# A minibinder for a Pinirhizobacter PAS domain-containing protein

The starting design is a 92-residue minibinder that lays its second strand alongside a strand of its target, a PAS domain-containing protein from Pinirhizobacter. All structures and binding outcomes here are computed predictions, and none has been measured.

Target sequence: MEGGLKALHFVDLNTLLDQPWVFDEDARQRLNAWDEGVIIANATGELVYANPPAMAMHGTIRLGAVPDDYSLLHGLFTVEGRPFPSPDLPLVRAVRHGETVLESRWRIRRPDGSVLAATGSAYPLHDEDGNRVGGILLCVPMDSAGQEKPATS

Starting binder: SRRERLRRIAERFLEEILAPEEDDLGAEEVRWSAFVTVVDKRGRPAHFLFPDRATRAQIERGERRAERRGREIAAEFPDIESIDVTLRALPR

Binder H47 and L49 form backbone hydrogen bonds with target L13 and V11, respectively. The binder's first and third strands reach target W34, E36 and Y123, while its first helix meets target F10, D12 and E128. Each round mutates the template, meaning the best design so far.

## Strand contacts with target L13 and E36

Problem: In round 1, what does H47->V do? This second-strand binder histidine lies against target L13 and L125 and hydrogen-bonds to H126.

Solution: Predicted affinity falls sharply, and the template is unchanged. The variant cannot be placed reliably on the target, so its contacts are unknown. Valine probably lacks the reach and polar atoms needed near target H126.

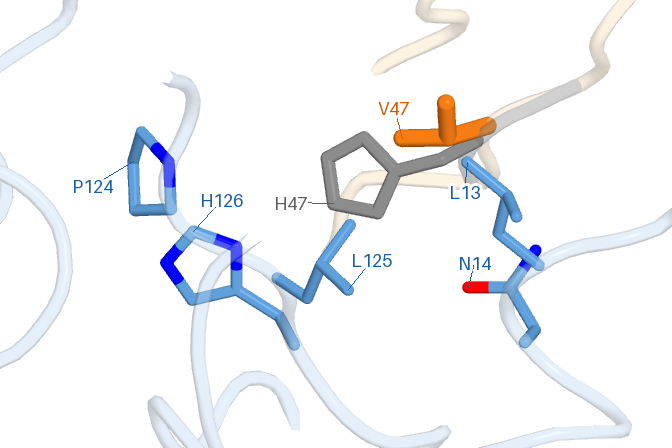
H47->V laid onto the earlier design's pose, with the old side chain gray, the new one orange and target residues including L13, L125 and H126 blue. These views use one predicted model apiece and draw its polar contacts as dashes; a bond that most other predictions lack is treated as absent in the text.

Problem: Binder S33, on the first strand, touches target W34 and hydrogen-bonds to E36. How does S33->V fare in round 2?

Solution: It is predicted to bind far more weakly and is dropped. No dependable complex emerges. A plausible cause is that valine cannot donate a hydrogen bond to the carboxylate of target E36.

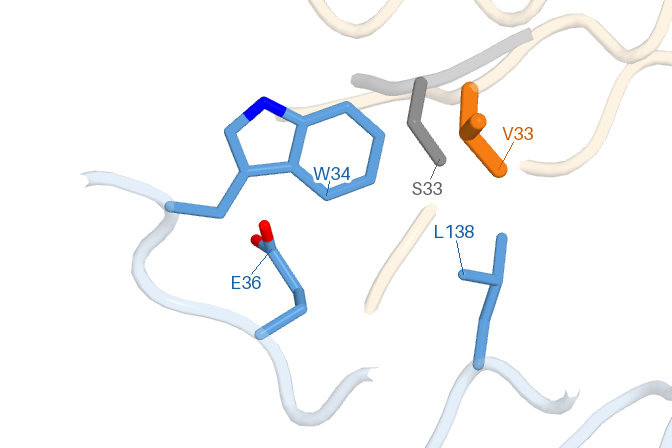
S33->V beside target W34, E36 and L138.

Problem: Binder R88, on the third strand, forms a salt bridge with target E36. What follows from R88->M in round 3?

Solution: The mutation is predicted to impair binding severely, so arginine stays. The binding geometry becomes uncertain. Methionine is long but neutral, which suggests that the charge matters here.

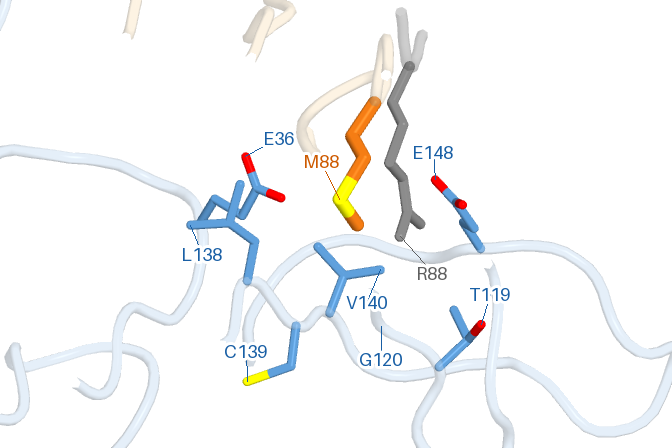
R88->M with target E36, L138, V140 and E148.

Problem: What happens in round 4 with L90->Q, at a binder loop residue resting against target E36?

Solution: The variant is predicted to bind worse and is set aside. Q90 hydrogen-bonds to target E36, but binder S33 loses its own bond to that residue. The two may compete for one partner.

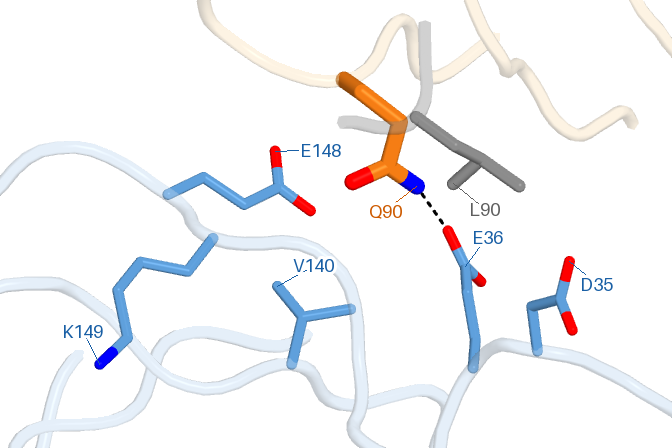
L90->Q near target D35, E36 and E148.

Problem: Round 5 tries S33->R. What comes of replacing the binder serine that contacts target W34 and hydrogen-bonds to E36?

Solution: Predicted affinity rises, and R33 enters the template. It forms a salt bridge with target E36, hydrogen-bonds to Y123 and lies against W34 and L138. Binder R88 also gains a salt bridge to target E148. Arginine seems to suit this mixed patch, offering a hydrocarbon stem to the nonpolar residues and a charged tip to the acid.

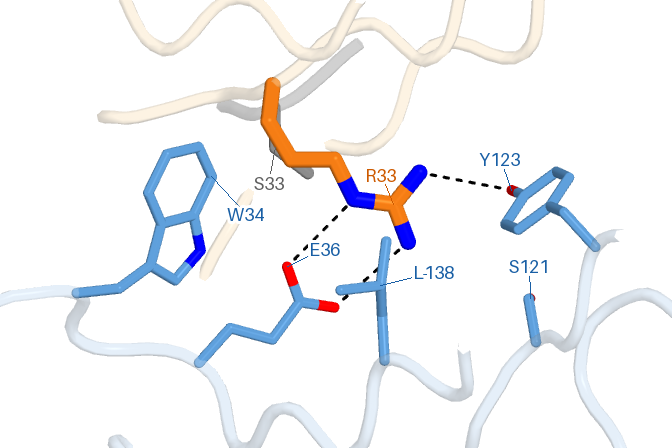
S33->R among target W34, E36, Y123 and L138.

## The paired strand and its neighbor

Problem: Binder H47 now hydrogen-bonds to the target's H126 side chain and to the backbone of P124 and H126. What does H47->F do in round 6?

Solution: It is predicted to bind much worse, and histidine remains. F47 preserves the backbone pairing with target L13 and still touches H126, but the bonds to P124 and H126 vanish, as does contact with L125. Together with the valine result, this suggests that the site needs histidine's ring nitrogens.

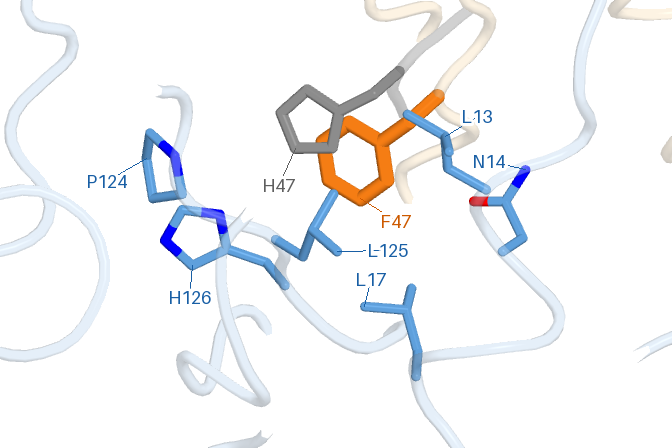
H47->F with target L13, P124, L125 and H126.

Problem: Binder F48, on the second strand, sits against target D12. How does F48->W play out in round 7?

Solution: The variant is predicted to bind far more tightly and becomes the template. W48 spans target F10 and D12, and binder L49 gains contact with target V11. The larger ring may seat the paired strands more snugly. However, binder R2 loses its salt bridge to target E128, binder R3 its packing there, and binder H47 its bond to the target H126 backbone, so the contacts only partly explain the gain.

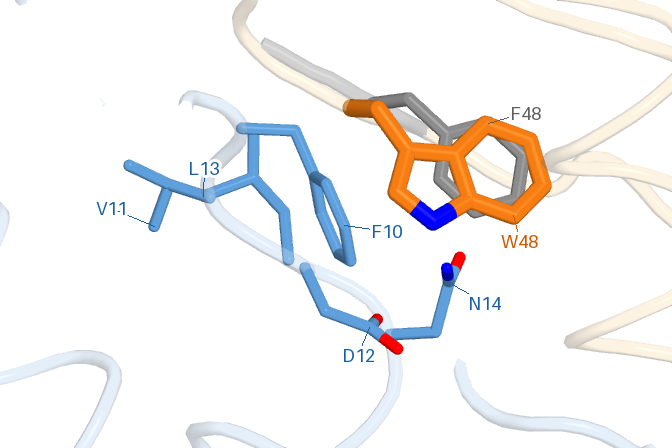
F48->W alongside target F10, V11 and D12.

Problem: What is the effect of R33->L in round 8? The binder arginine touches target W34, pairs with E36 and hydrogen-bonds to Y123.

Solution: Predicted affinity drops steeply, so R33 is retained. The model finds no trustworthy placement for the variant. Like valine, leucine offers target E36 no polar partner, which may explain both results.

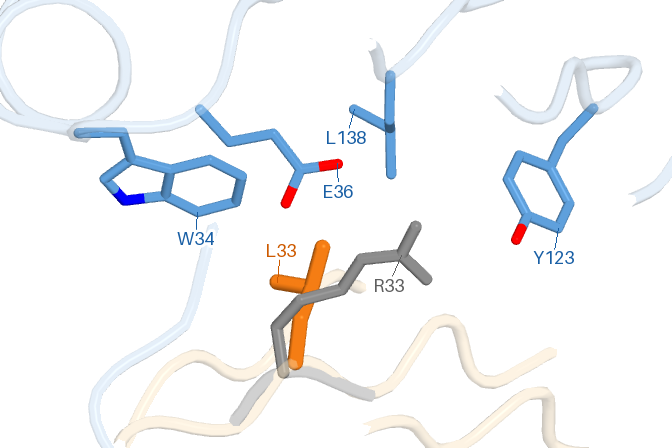
R33->L near target W34, E36 and Y123.

## The target loop around D129

Problem: Binder R44, on the second strand, leans on target D129 and G130. What does round 9 show for R44->Y?

Solution: Predicted binding is about the same, and the template keeps arginine. Y44 touches the same two target residues, so a positive charge appears unnecessary here.

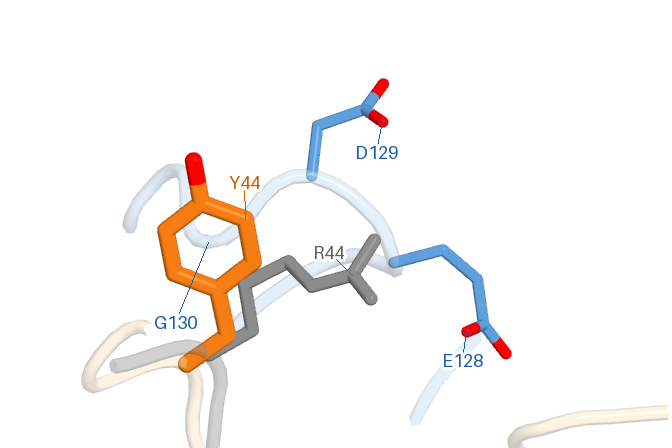
R44->Y beside target E128, D129 and G130.

Problem: And what of R44->L in round 10, replacing the same binder contact with target D129 and G130?

Solution: This mutation is predicted to impair binding and is discarded. L44 only grazes the loop, and binder H47 loses its bond to the target P124 backbone. Leucine may be too short to bridge a gap that arginine and tyrosine both cross.

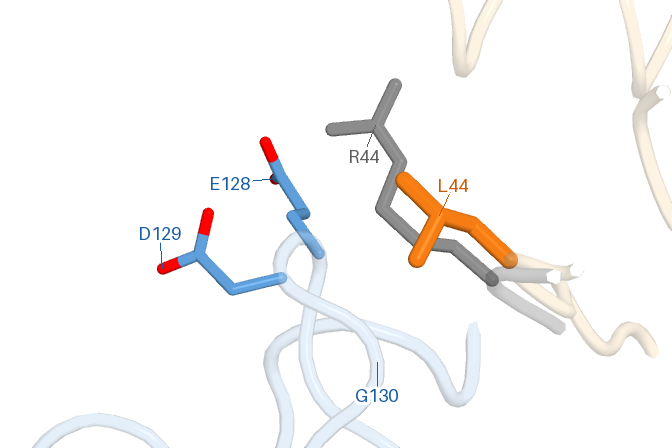
R44->L beside target E128, D129 and G130.

## The binder's first helix

Problem: Binder R3 forms salt bridges with target D12 and E128 and touches N14. How does R3->H fare in round 11?

Solution: Predicted affinity falls, so R3 stays. H3 contacts target N14 and E128, and binder L14 picks up target L5, but both salt bridges disappear. A shorter, mostly neutral side chain probably serves these two acids poorly.

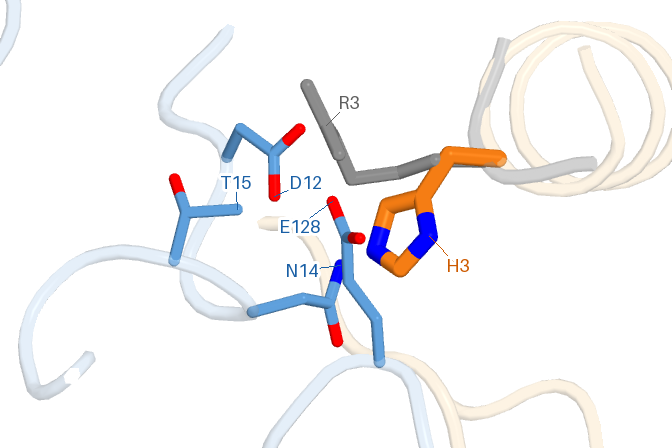
R3->H with target D12, N14 and E128.

Problem: Binder E11 only brushes target F10. What does E11->A change in round 12?

Solution: Predicted affinity holds roughly steady, and the mutation is not adopted. A11 makes no consistent contact with the target, and the glutamate apparently has little to lose.

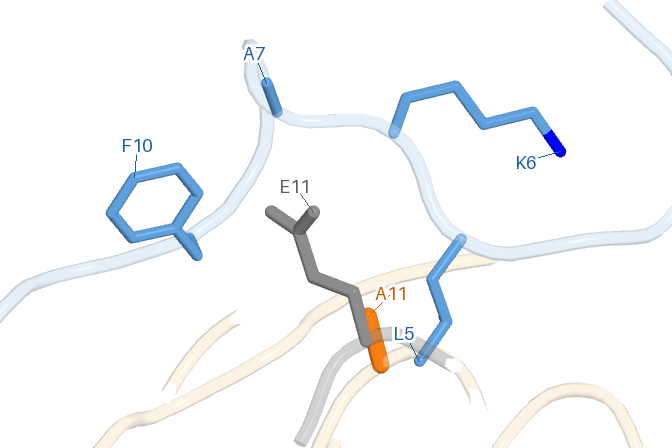
E11->A near target L5, A7 and F10.

## Around target W34 and Y123

Problem: Round 13 brings R33->Y. What happens when tyrosine replaces the binder arginine that touches target W34 and bonds with E36 and Y123?

Solution: The variant is predicted to bind much more weakly and is dropped. Y33 contacts target W34, E36 and L138 and still hydrogen-bonds to Y123. Yet its position no longer has a salt bridge to E36, and binder R88 loses the one to target E148. Packing seems unable to replace the charge.

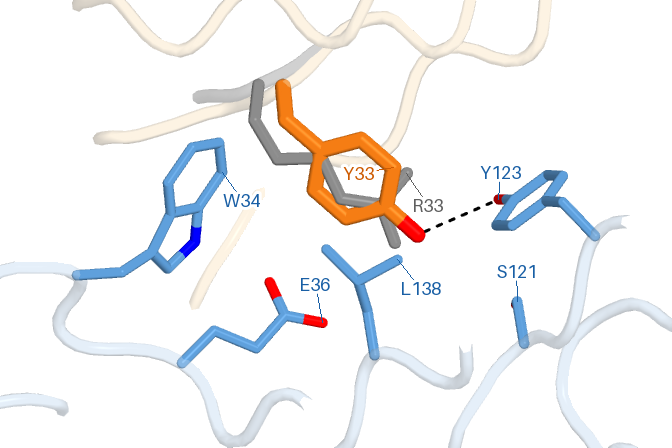
R33->Y among target W34, E36, Y123 and L138.

Problem: Binder P51, on the second strand, rests against target H9 and W34. What does P51->S do in round 14?

Solution: It is predicted to improve binding and joins the template. S51 still touches target W34 and adds a backbone hydrogen bond with H9. Proline has no backbone NH and restricts strand shape, so removing it probably lets the pairing extend. Binder W32 and R33 gain contacts with target L8 and L138, respectively, while binder W48 leaves target F10.

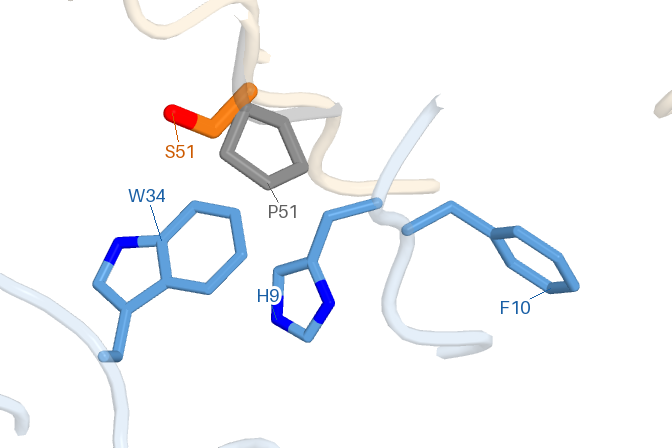
P51->S with target H9, F10 and W34.

Problem: Binder F35, on the first strand, nestles against target L13 and Y123. How does F35->Y turn out in round 15?

Solution: It is predicted to bind worse, so phenylalanine remains. Y35 keeps both contacts and adds a hydrogen bond to the target P124 backbone, while binder R3 loses its packing against target D12. These contacts do not clearly explain the result, though the new bond may not repay the cost of stripping water from the hydroxyl.

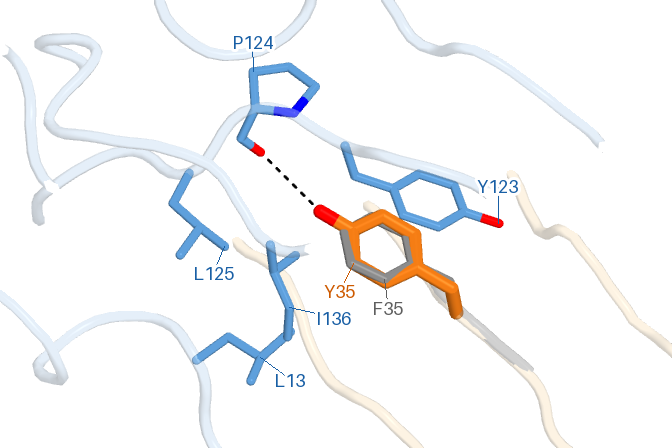
F35->Y near target L13, Y123 and P124.

## The target's N-terminal loop

Problem: In the current template, binder E11 lies against target L8. What does E11->I do in round 16?

Solution: Predicted binding is essentially unchanged, and E11 stays. I11 also touches target L8. Binder D52 gains hydrogen bonds to the backbone of target A7 and L8, while binder R3 loses its packing against target D12. As with alanine, the position appears tolerant.

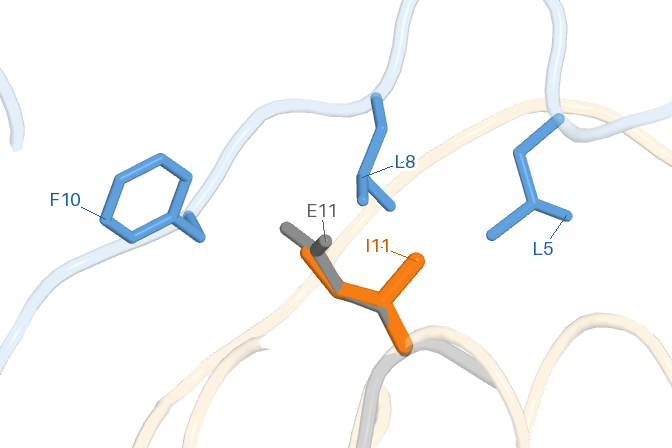
E11->I beside target L5, L8 and F10.

## The interface as a whole

The best design is the template from round 14, carrying S33->R, F48->W and P51->S. It is predicted to bind far better than the starting design, and its interface is modelled with confidence.

Final binder: SRRERLRRIAERFLEEILAPEEDDLGAEEVRWRAFVTVVDKRGRPAHWLFSDRATRAQIERGERRAERRGREIAAEFPDIESIDVTLRALPR

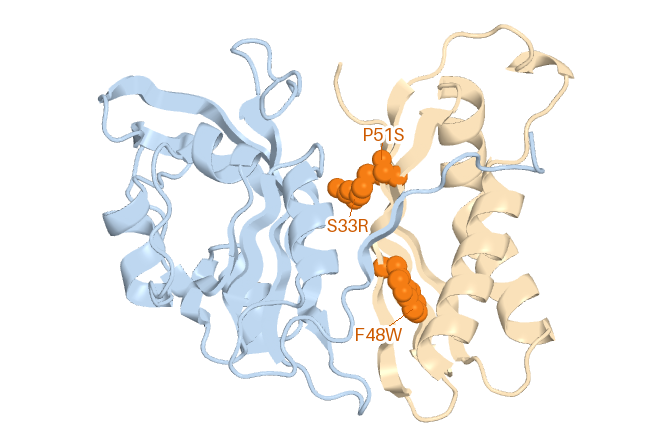
The whole final complex, with the target pale blue, the binder pale orange and the side chains changed from the start as orange spheres.

The predictions favor a binder strand that pairs with target H9, V11 and L13. Along it, they prefer histidine at binder position 47 for hydrogen bonds to target P124 and H126, tryptophan at 48 over target D12, and serine rather than proline at 51. Binder L49 adds nonpolar packing, though no alternative is tested.

Around that strand, they favor arginines facing the target's acids: binder R33 with E36, binder R3 with D12 and E128, and binder R88 with E103 and E148 in the final model. Binder position 44 seems to need reach more than charge, while 11 accepts varied side chains.

The predictions argue against valine or phenylalanine at binder position 47, leucine at 44, and uncharged replacements at 3, 33 and 88. They also disfavor trading the binder's nonpolar F35 and L90 for tyrosine and glutamine, even though each replacement makes a new hydrogen bond.